Our target is a glutaredoxin family protein from Actinomycetes: MANDEIEFYWRPGCPFCMMLEAQLDATNLPVRKINIWETDGAADRVKAAADGNETVPTVFVGERSLVNPSMTELMDAVRAEAPQLLDN

Our starting design is a 92-residue minibinder: SKYKSRAAFFRELKRRRKEIVRAVTAEMIKEFPGKRKEVKRYVRLSGQDFEALVKDGDPHLILEALKVPGLEEWQALALKMQAKGFLEVAAQ

The predicted pose of the binder on its target:
């Protein structure tokens, strides 16, 4: 895993995932999208970040995890943890 | 607020979530019998999402979830059926 991209954990049919994905797609941010139903260990990584719940969307920026963040919270985390992602 | 403490509210919210999820799941299985497994999982997970919004989030986002394009008909129905119960709890 590289610090070159945001990791976006989602599941099919999650409306909050769909809303955040659309906001991310409107930017130039590099995003790796992980369907937690299709990637081994992905759901467990989300549970570790979300107090044992399988809550999506969950976003990782560097080593920081954000559970169901607003776009504002996500951008603040990018500026703080991985500002190089804004160089696109 | 009808609740004497945050802990009492959380207990009632969790009880109400379980009730809503059980009732909506049963009804959805009648409407979509070939999707029993998918319905059970979807209603459980979306119920947890709505509970979190009522507990610590913005319950009005439940209404935004109902407007998301691209959901399958059965998924949209499941969300709609759950929303009333969670919004009622949030209004207390």
């Amino acid at each position: 895993m590289a610090n070159d991209e945001i990791e976006f954990y989602w599941r099919p049919g999650c409306p909050f995932c769909m809303m955040l994905e659309a906001q991310l797609d409107a930017t130039n941010l590099p995003v790796r999208k992980i369907n937690i139903w299709e990637t081994d260990g992905a759901a467990d990584r989300v549970k570790a970040a979300a107090d044992g719940n399988e809550t999506v969307p969950t976003v990782f920026v560097g080593e920081r995890s954000l559970v169901n963040p607003s776009m504002t919270e996500l951008m603040d985390a990018v500026r703080a943890e991985a500002p190089q992602l804004l160089d696109n | 607020s009808k609740y004497k403490s945050r802990a009492a509210f959380f207990r009632e919210l969790k009880r109400r979530r379980k009730e809503i999820v059980r009732a909506v799941t049963a009804e959805m299985i009648k409407e979509f019998p070939g999707k029993r497994k998918e319905v059970k999982r979807y209603v459980r997970l979306s119920g947890q999402d709505f509970e979190a919004l009522v507990k610590d989030g913005d319950p009005h986002l439940i209404l935004e979830a109902l407007k998301v394009p691209g959901l399958e008909e059965w998924q949209a129905l499941a969300l709609k059926m759950q929303a009333k119960g969670f919004l009622e709890v949030a209004a207390q």

Let's look at the site. The target offers a hydrophobic patch on a helix, made of Pro15, Phe16, Met18 and Met19. Around it are loops carrying Arg11, Gly13, Trp37 and the stretch from Asp51 to Val56, along with a strand at Val67 that runs into another loop at Asn68. The binder meets the site mainly through its second and third helices and the loop after the third.

All the structures and outcomes here come from a model's predictions, and none from an experiment. At each step we make one swap in the binder and compare the result with the baseline, the best design so far.

## Step 1: Position 46

We begin in the second helix, with serine 46 to glutamine. The predicted affinity is far lower than the baseline's. Ser46 only grazes the target's Arg11, and with glutamine the binder has no reliable placement. Perhaps there is too little room for a longer side chain. We keep serine.

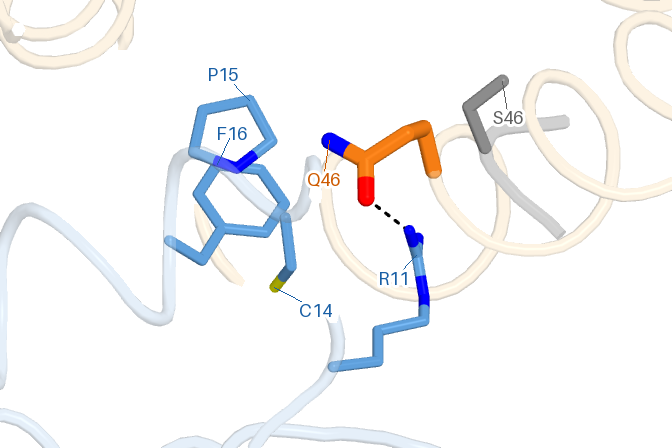
Serine 46 (gray) to glutamine (orange), with the target's Arg11, Cys14, Pro15 and Phe16 in blue. Only one of the repeated predictions is pictured each time, with dashes for its possible hydrogen bonds; the text goes by what most predictions agree on, which may be fewer bonds.

## Step 2: Position 41

Suppose we swap arginine 41 to phenylalanine, on the same helix. The complex is expected to be much less stable. Arg41 lies against the target's Trp37, whereas the variant cannot be positioned with confidence. Arginine's flat, charged end pairs well with aromatic rings, and a neutral ring may be a poor substitute. Arginine stays.

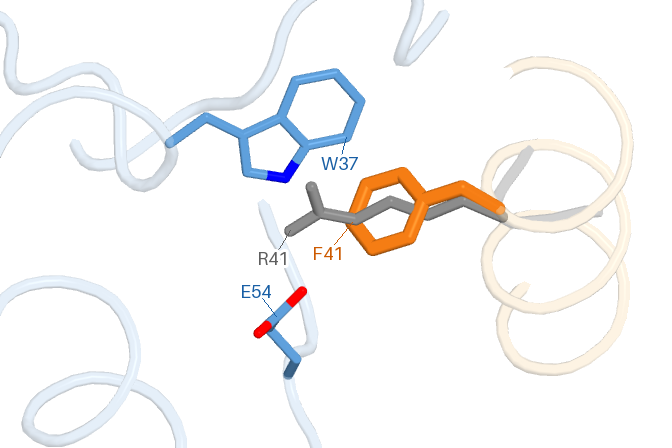
Arginine 41 to phenylalanine, laid onto the baseline's pose, with the target's Trp37 and Glu54.

## Step 3: Position 53

Further along that helix comes leucine 53 to alanine. Next to the baseline, this variant is predicted to bind better. Both side chains touch the target's Phe16, but with alanine, the binder's Leu61 reaches that ring too. The smaller residue probably lets the helices settle around it. We carry Ala53 forward.

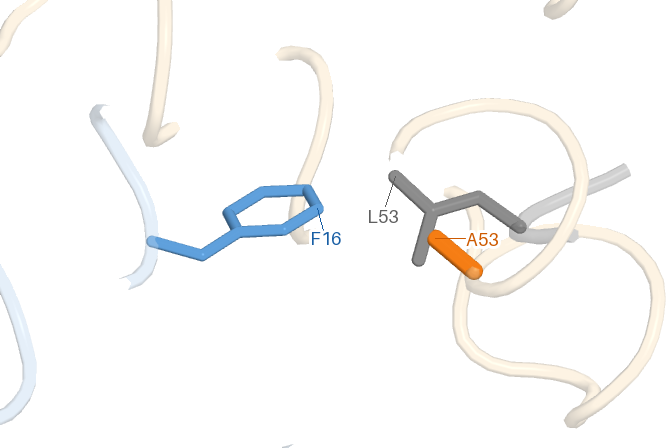
Leucine 53 to alanine, with the target's Phe16.

## Step 4: Position 41

Once we swap arginine 41 to tryptophan, the modelled grip is looser than the baseline's. Tryptophan rests on the target's Trp37, as arginine does, so contact alone doesn't explain the loss. Since both aromatic replacements fall short, arginine's charge or flexibility may matter, and we retain it.

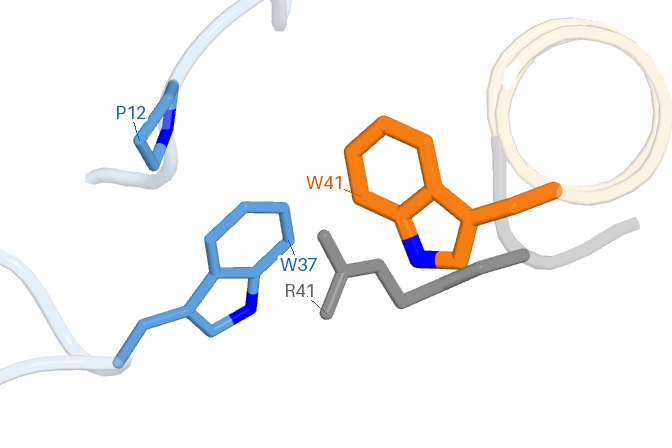
Arginine 41 to tryptophan, with the target's Pro12 and Trp37.

## Step 5: Position 58

Now take aspartate 58 to arginine, in the loop between the second and third helices. The computed affinity is far higher than the baseline's.

Aspartate has no lasting contact with the target, while arginine hydrogen-bonds to the backbone of the target's Asn68. Arginine can donate to a backbone carbonyl, which a charged aspartate cannot. Elsewhere, the binder's Leu45 gains a backbone hydrogen bond to the target's Arg11 and packing against its Glu54, and the binder's Gln48 meets the target's Asn53. Anchoring the loop may help seat the neighboring helix. Arg58 joins the baseline.

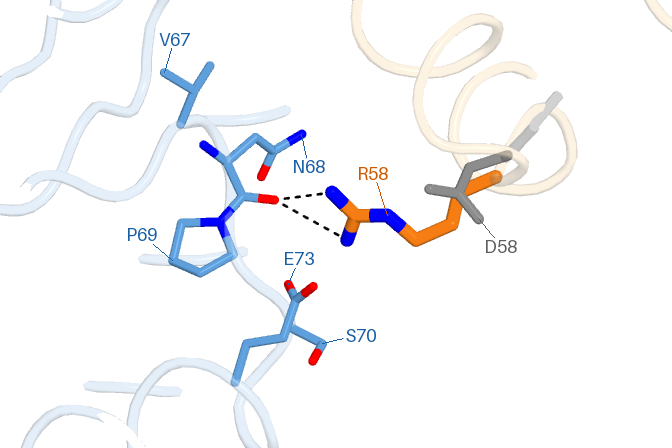
Aspartate 58 to arginine, with the target's Val67, Asn68, Pro69, Ser70 and Glu73.

## Step 6: Position 42

If we swap tyrosine 42 to phenylalanine, in the second helix, the predicted complex is much less stable. Tyr42 sits against the target's Gly13 and hydrogen-bonds to its backbone. With phenylalanine, no dependable arrangement emerges. Only the hydroxyl has gone, which suggests that its bond helps locate the binder. Tyrosine stays.

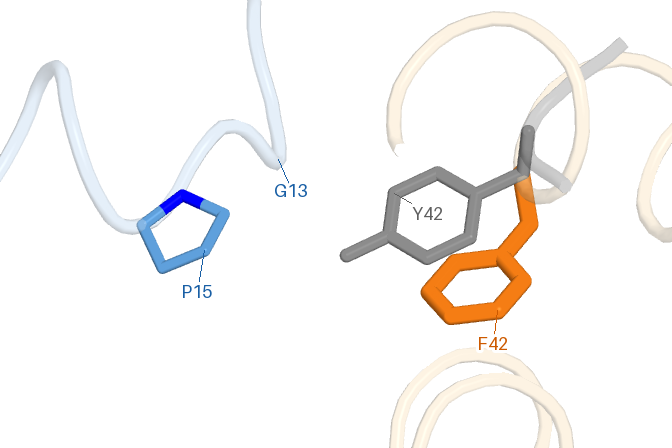
Tyrosine 42 to phenylalanine, laid onto the baseline's pose, with the target's Gly13 and Pro15.

## Step 7: Position 65

In the third helix, we try alanine 65 to methionine. Beside the baseline, it is predicted to bind far worse. Ala65 tucks against the target's Pro15 and Phe16, and methionine leaves the binder's placement uncertain. A space that suits a methyl group probably cannot hold a long side chain, even a hydrophobic one. We keep alanine.

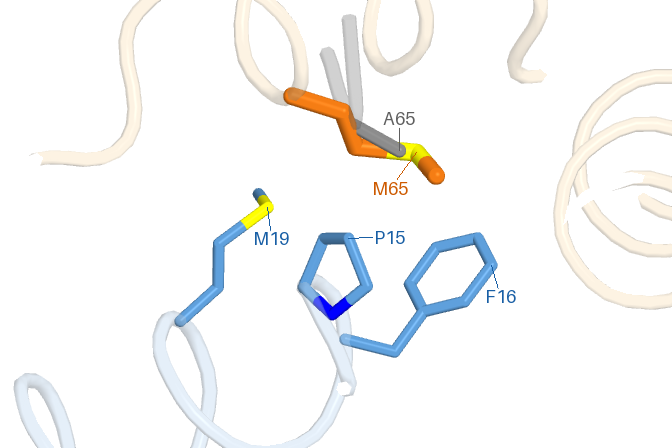
Alanine 65 to methionine, with the target's Pro15, Phe16 and Met19.

## Step 8: Position 61

With leucine 61 to lysine, also in the third helix, the binder is expected to hold on far more loosely than the baseline. Lysine keeps leucine's contact with the target's Phe16 and adds hydrogen bonds to the backbone and side chain of its Asn68, though the binder's Leu45 loses its backbone bond to the target's Arg11. The cost of putting a charge against a hydrophobic patch plausibly outweighs the new bonds. Leucine remains.

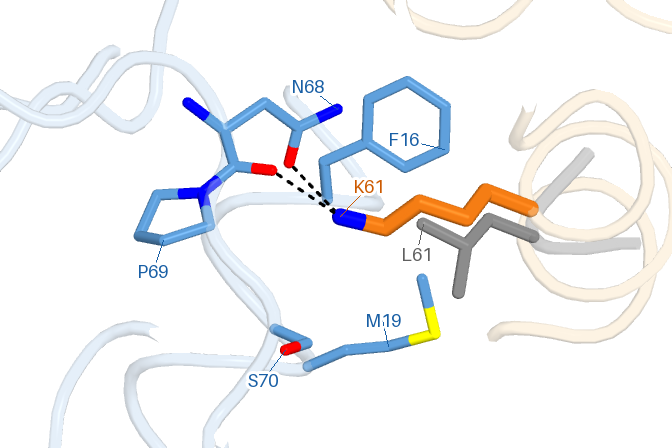
Leucine 61 to lysine, with the target's Phe16, Met19, Asn68, Pro69 and Ser70.

## Step 9: Position 55

Back on the second helix, we swap lysine 55 to histidine. Predicted affinity falls below the baseline's. Lys55 forms a salt bridge with the target's Asp51, while histidine, shorter and mostly neutral, finds no regular partner. The contacts that the binder's Leu45 and Gln48 gain in step 5 also disappear, so the bridge may steady this helix. We keep lysine.

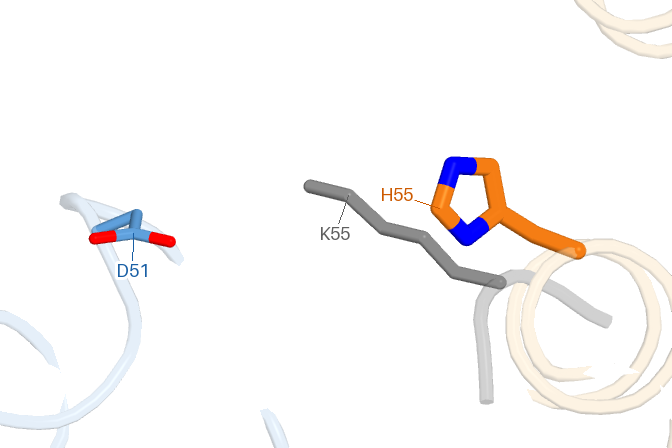
Lysine 55 to histidine, with the target's Asp51.

## Step 10: Position 49

Assume we change aspartate 49 to asparagine, on the same helix. The modelled complex becomes far less stable. Both residues touch the target's Phe16 and bond to the backbone of its Val56, but the salt bridge to its Arg11 becomes an ordinary hydrogen bond. The binder's Leu45 and Gln48 again lose their added contacts. With the shape nearly unchanged, the missing negative charge is the likely cause. Aspartate stays.

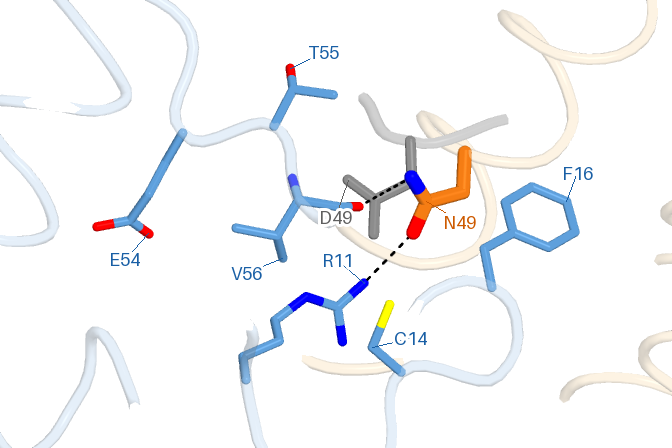
Aspartate 49 to asparagine, with the target's Arg11, Cys14, Phe16, Glu54, Thr55 and Val56.

## Step 11: Position 42

Now consider tyrosine 42 to arginine. Against the baseline, predicted binding is far worse. Arginine trades tyrosine's contacts with the target's Gly13 for a hydrogen bond to the backbone of its Pro12.

The effects spread. The binder's Arg58 gains a salt bridge to the target's Glu73, but the binder's Leu45 and Asp49 lose their hydrogen bonds to the target's Arg11 and Val56, respectively, and the binder's Leu71 leaves the target's Met18. Taken with step 6, this suggests that the position needs both ring and hydroxyl. We retain tyrosine.

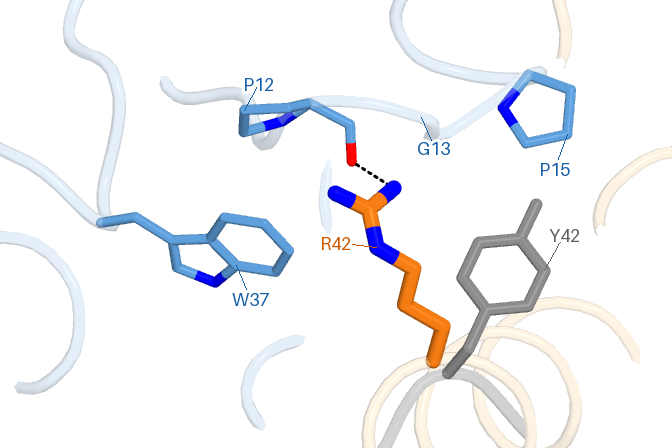
Tyrosine 42 to arginine, with the target's Pro12, Gly13, Pro15 and Trp37.

## Step 12: Position 68

Once we swap valine 68 to phenylalanine, in the loop after the third helix, the computed grip is looser than the baseline's. Either residue lies against the target's Pro15, Met18 and Met19, so the contacts offer no clear explanation. The larger ring may simply fit less comfortably. Valine stays.

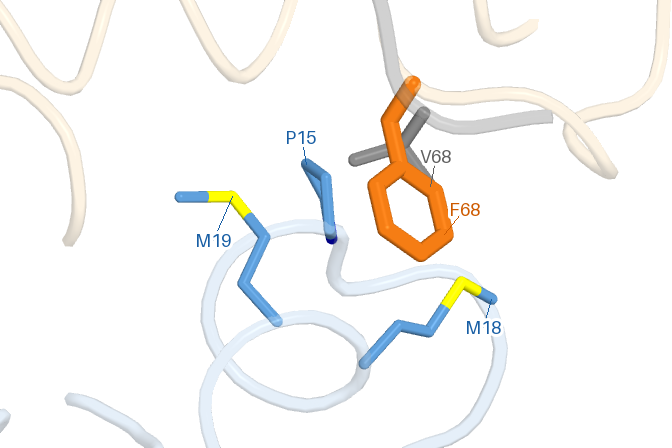
Valine 68 to phenylalanine, with the target's Pro15, Met18 and Met19.

## Step 13: Position 58

Next is arginine 58 to lysine. Predicted affinity is about the same as the baseline's. Lysine preserves the hydrogen bond to the backbone of the target's Asn68 and adds a salt bridge to its Glu73, with no evident benefit. Either long, positive donor seems to serve in this loop. The baseline keeps arginine.

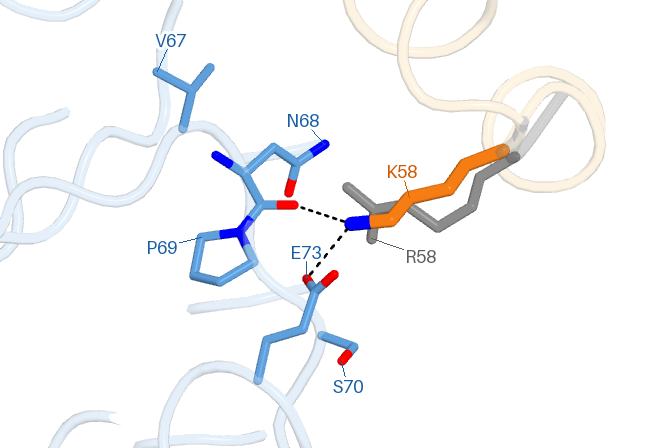
Arginine 58 to lysine, with the target's Val67, Asn68, Pro69, Ser70 and Glu73.

## Step 14: Position 61

Suppose we swap leucine 61 to methionine. The complex is expected to be less stable. Both touch the target's Phe16, so the contacts don't separate them. Methionine costs less than lysine does here, which suggests that hydrophobicity matters most and that leucine's branched shape adds something further. We keep leucine.

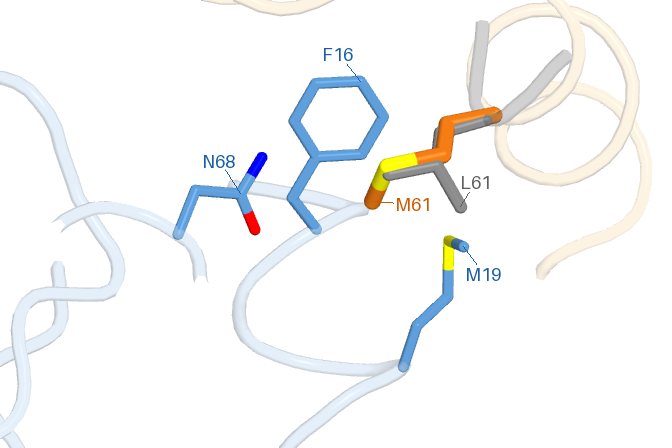
Leucine 61 to methionine, with the target's Phe16, Met19 and Asn68.

## Step 15: Position 56

At the end of the second helix, we try aspartate 56 to asparagine. Next to the baseline, it is predicted to bind better. Aspartate merely brushes the target's Val67, whereas asparagine hydrogen-bonds to the target's backbone at Val67 and Asn68. Its amide supplies a donor that aspartate lacks, which probably explains the gain.

The binder's Asp49 also settles against the target's Val56, and the binder's Arg58 against the target's Ser70. The backbone bond from the binder's Leu45 to the target's Arg11 is lost, so it appears dispensable. We carry Asn56 forward.

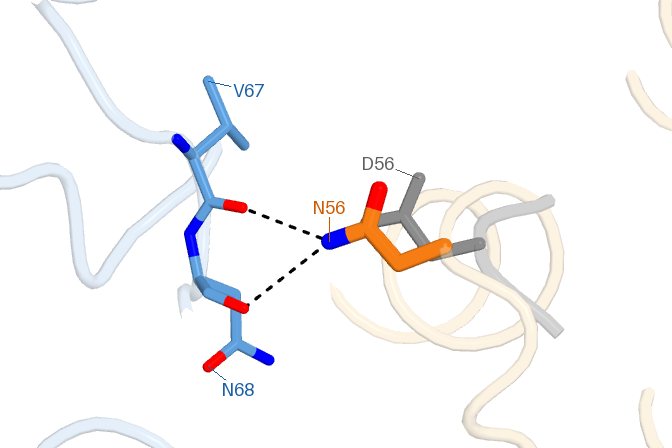
Aspartate 56 to asparagine, with the target's Val67 and Asn68.

## Step 16: Position 48

With glutamine 48 to methionine, in the second helix, the predicted grip is looser than the baseline's. Gln48 leans on the target's Asn53 and hydrogen-bonds to the backbone of its Glu54. Methionine makes no persistent contact, presumably because this polar loop calls for a hydrogen-bonding partner. Glutamine stays.

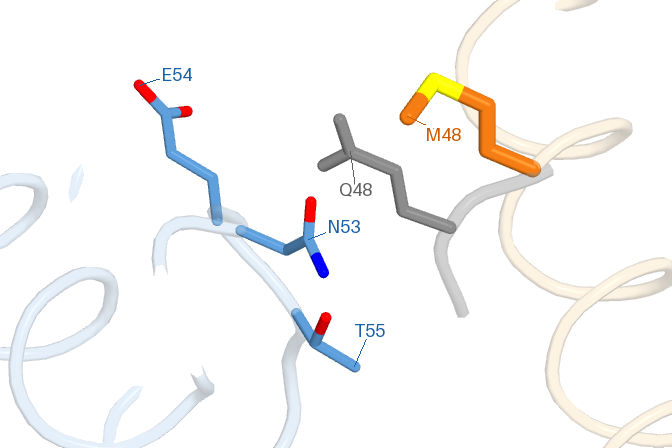
Glutamine 48 to methionine, with the target's Asn53, Glu54 and Thr55.

## The design and its target

Here is the best design overall: SKYKSRAAFFRELKRRRKEIVRAVTAEMIKEFPGKRKEVKRYVRLSGQDFEAAVKNGRPHLILEALKVPGLEEWQALALKMQAKGFLEVAAQ

It combines leucine 53 to alanine, aspartate 56 to asparagine and aspartate 58 to arginine, and it is predicted to bind far better than the start, with a confidently modelled interface.

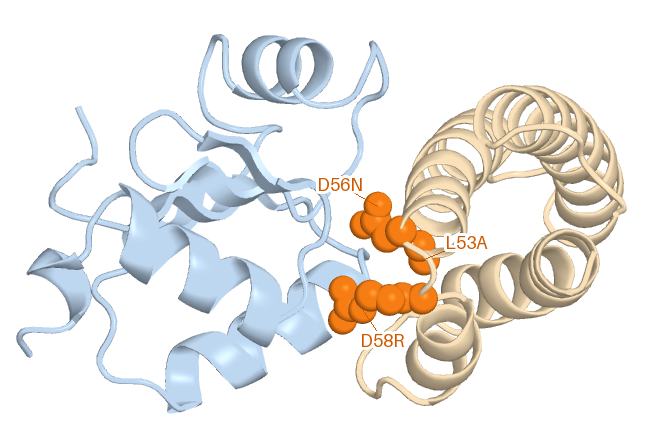
The final complex, with the target in pale blue, the binder in pale orange, and the binder's Ala53, Asn56 and Arg58 side chains as orange spheres.

So what does this target want? Over its hydrophobic patch, the predictions favor modest nonpolar side chains on the binder: alanine at 53 and 65, leucine at 61 and valine at 68. The binder's Phe50, Glu64, Leu71 and Leu79 also cover the patch, but remain untested.

Around the patch, they favor closely matched partners. The binder's Asp49 and Lys55 supply opposite charges for the target's Arg11 and Asp51, and the binder's Arg41 lies against the target's Trp37. The target's backbone is best met by hydrogen-bond donors: tyrosine at 42, glutamine at 48, asparagine at 56, and arginine or lysine at 58.

The predictions argue against extra bulk at binder positions 46, 53, 65 and 68, an aromatic ring at 41, a positive charge at 61, and giving up the charge at 49 or 55. Above all, they favor fitting each side chain to its partner: aspartate to asparagine helps where it faces the target's backbone, and costs heavily where it faces the target's arginine.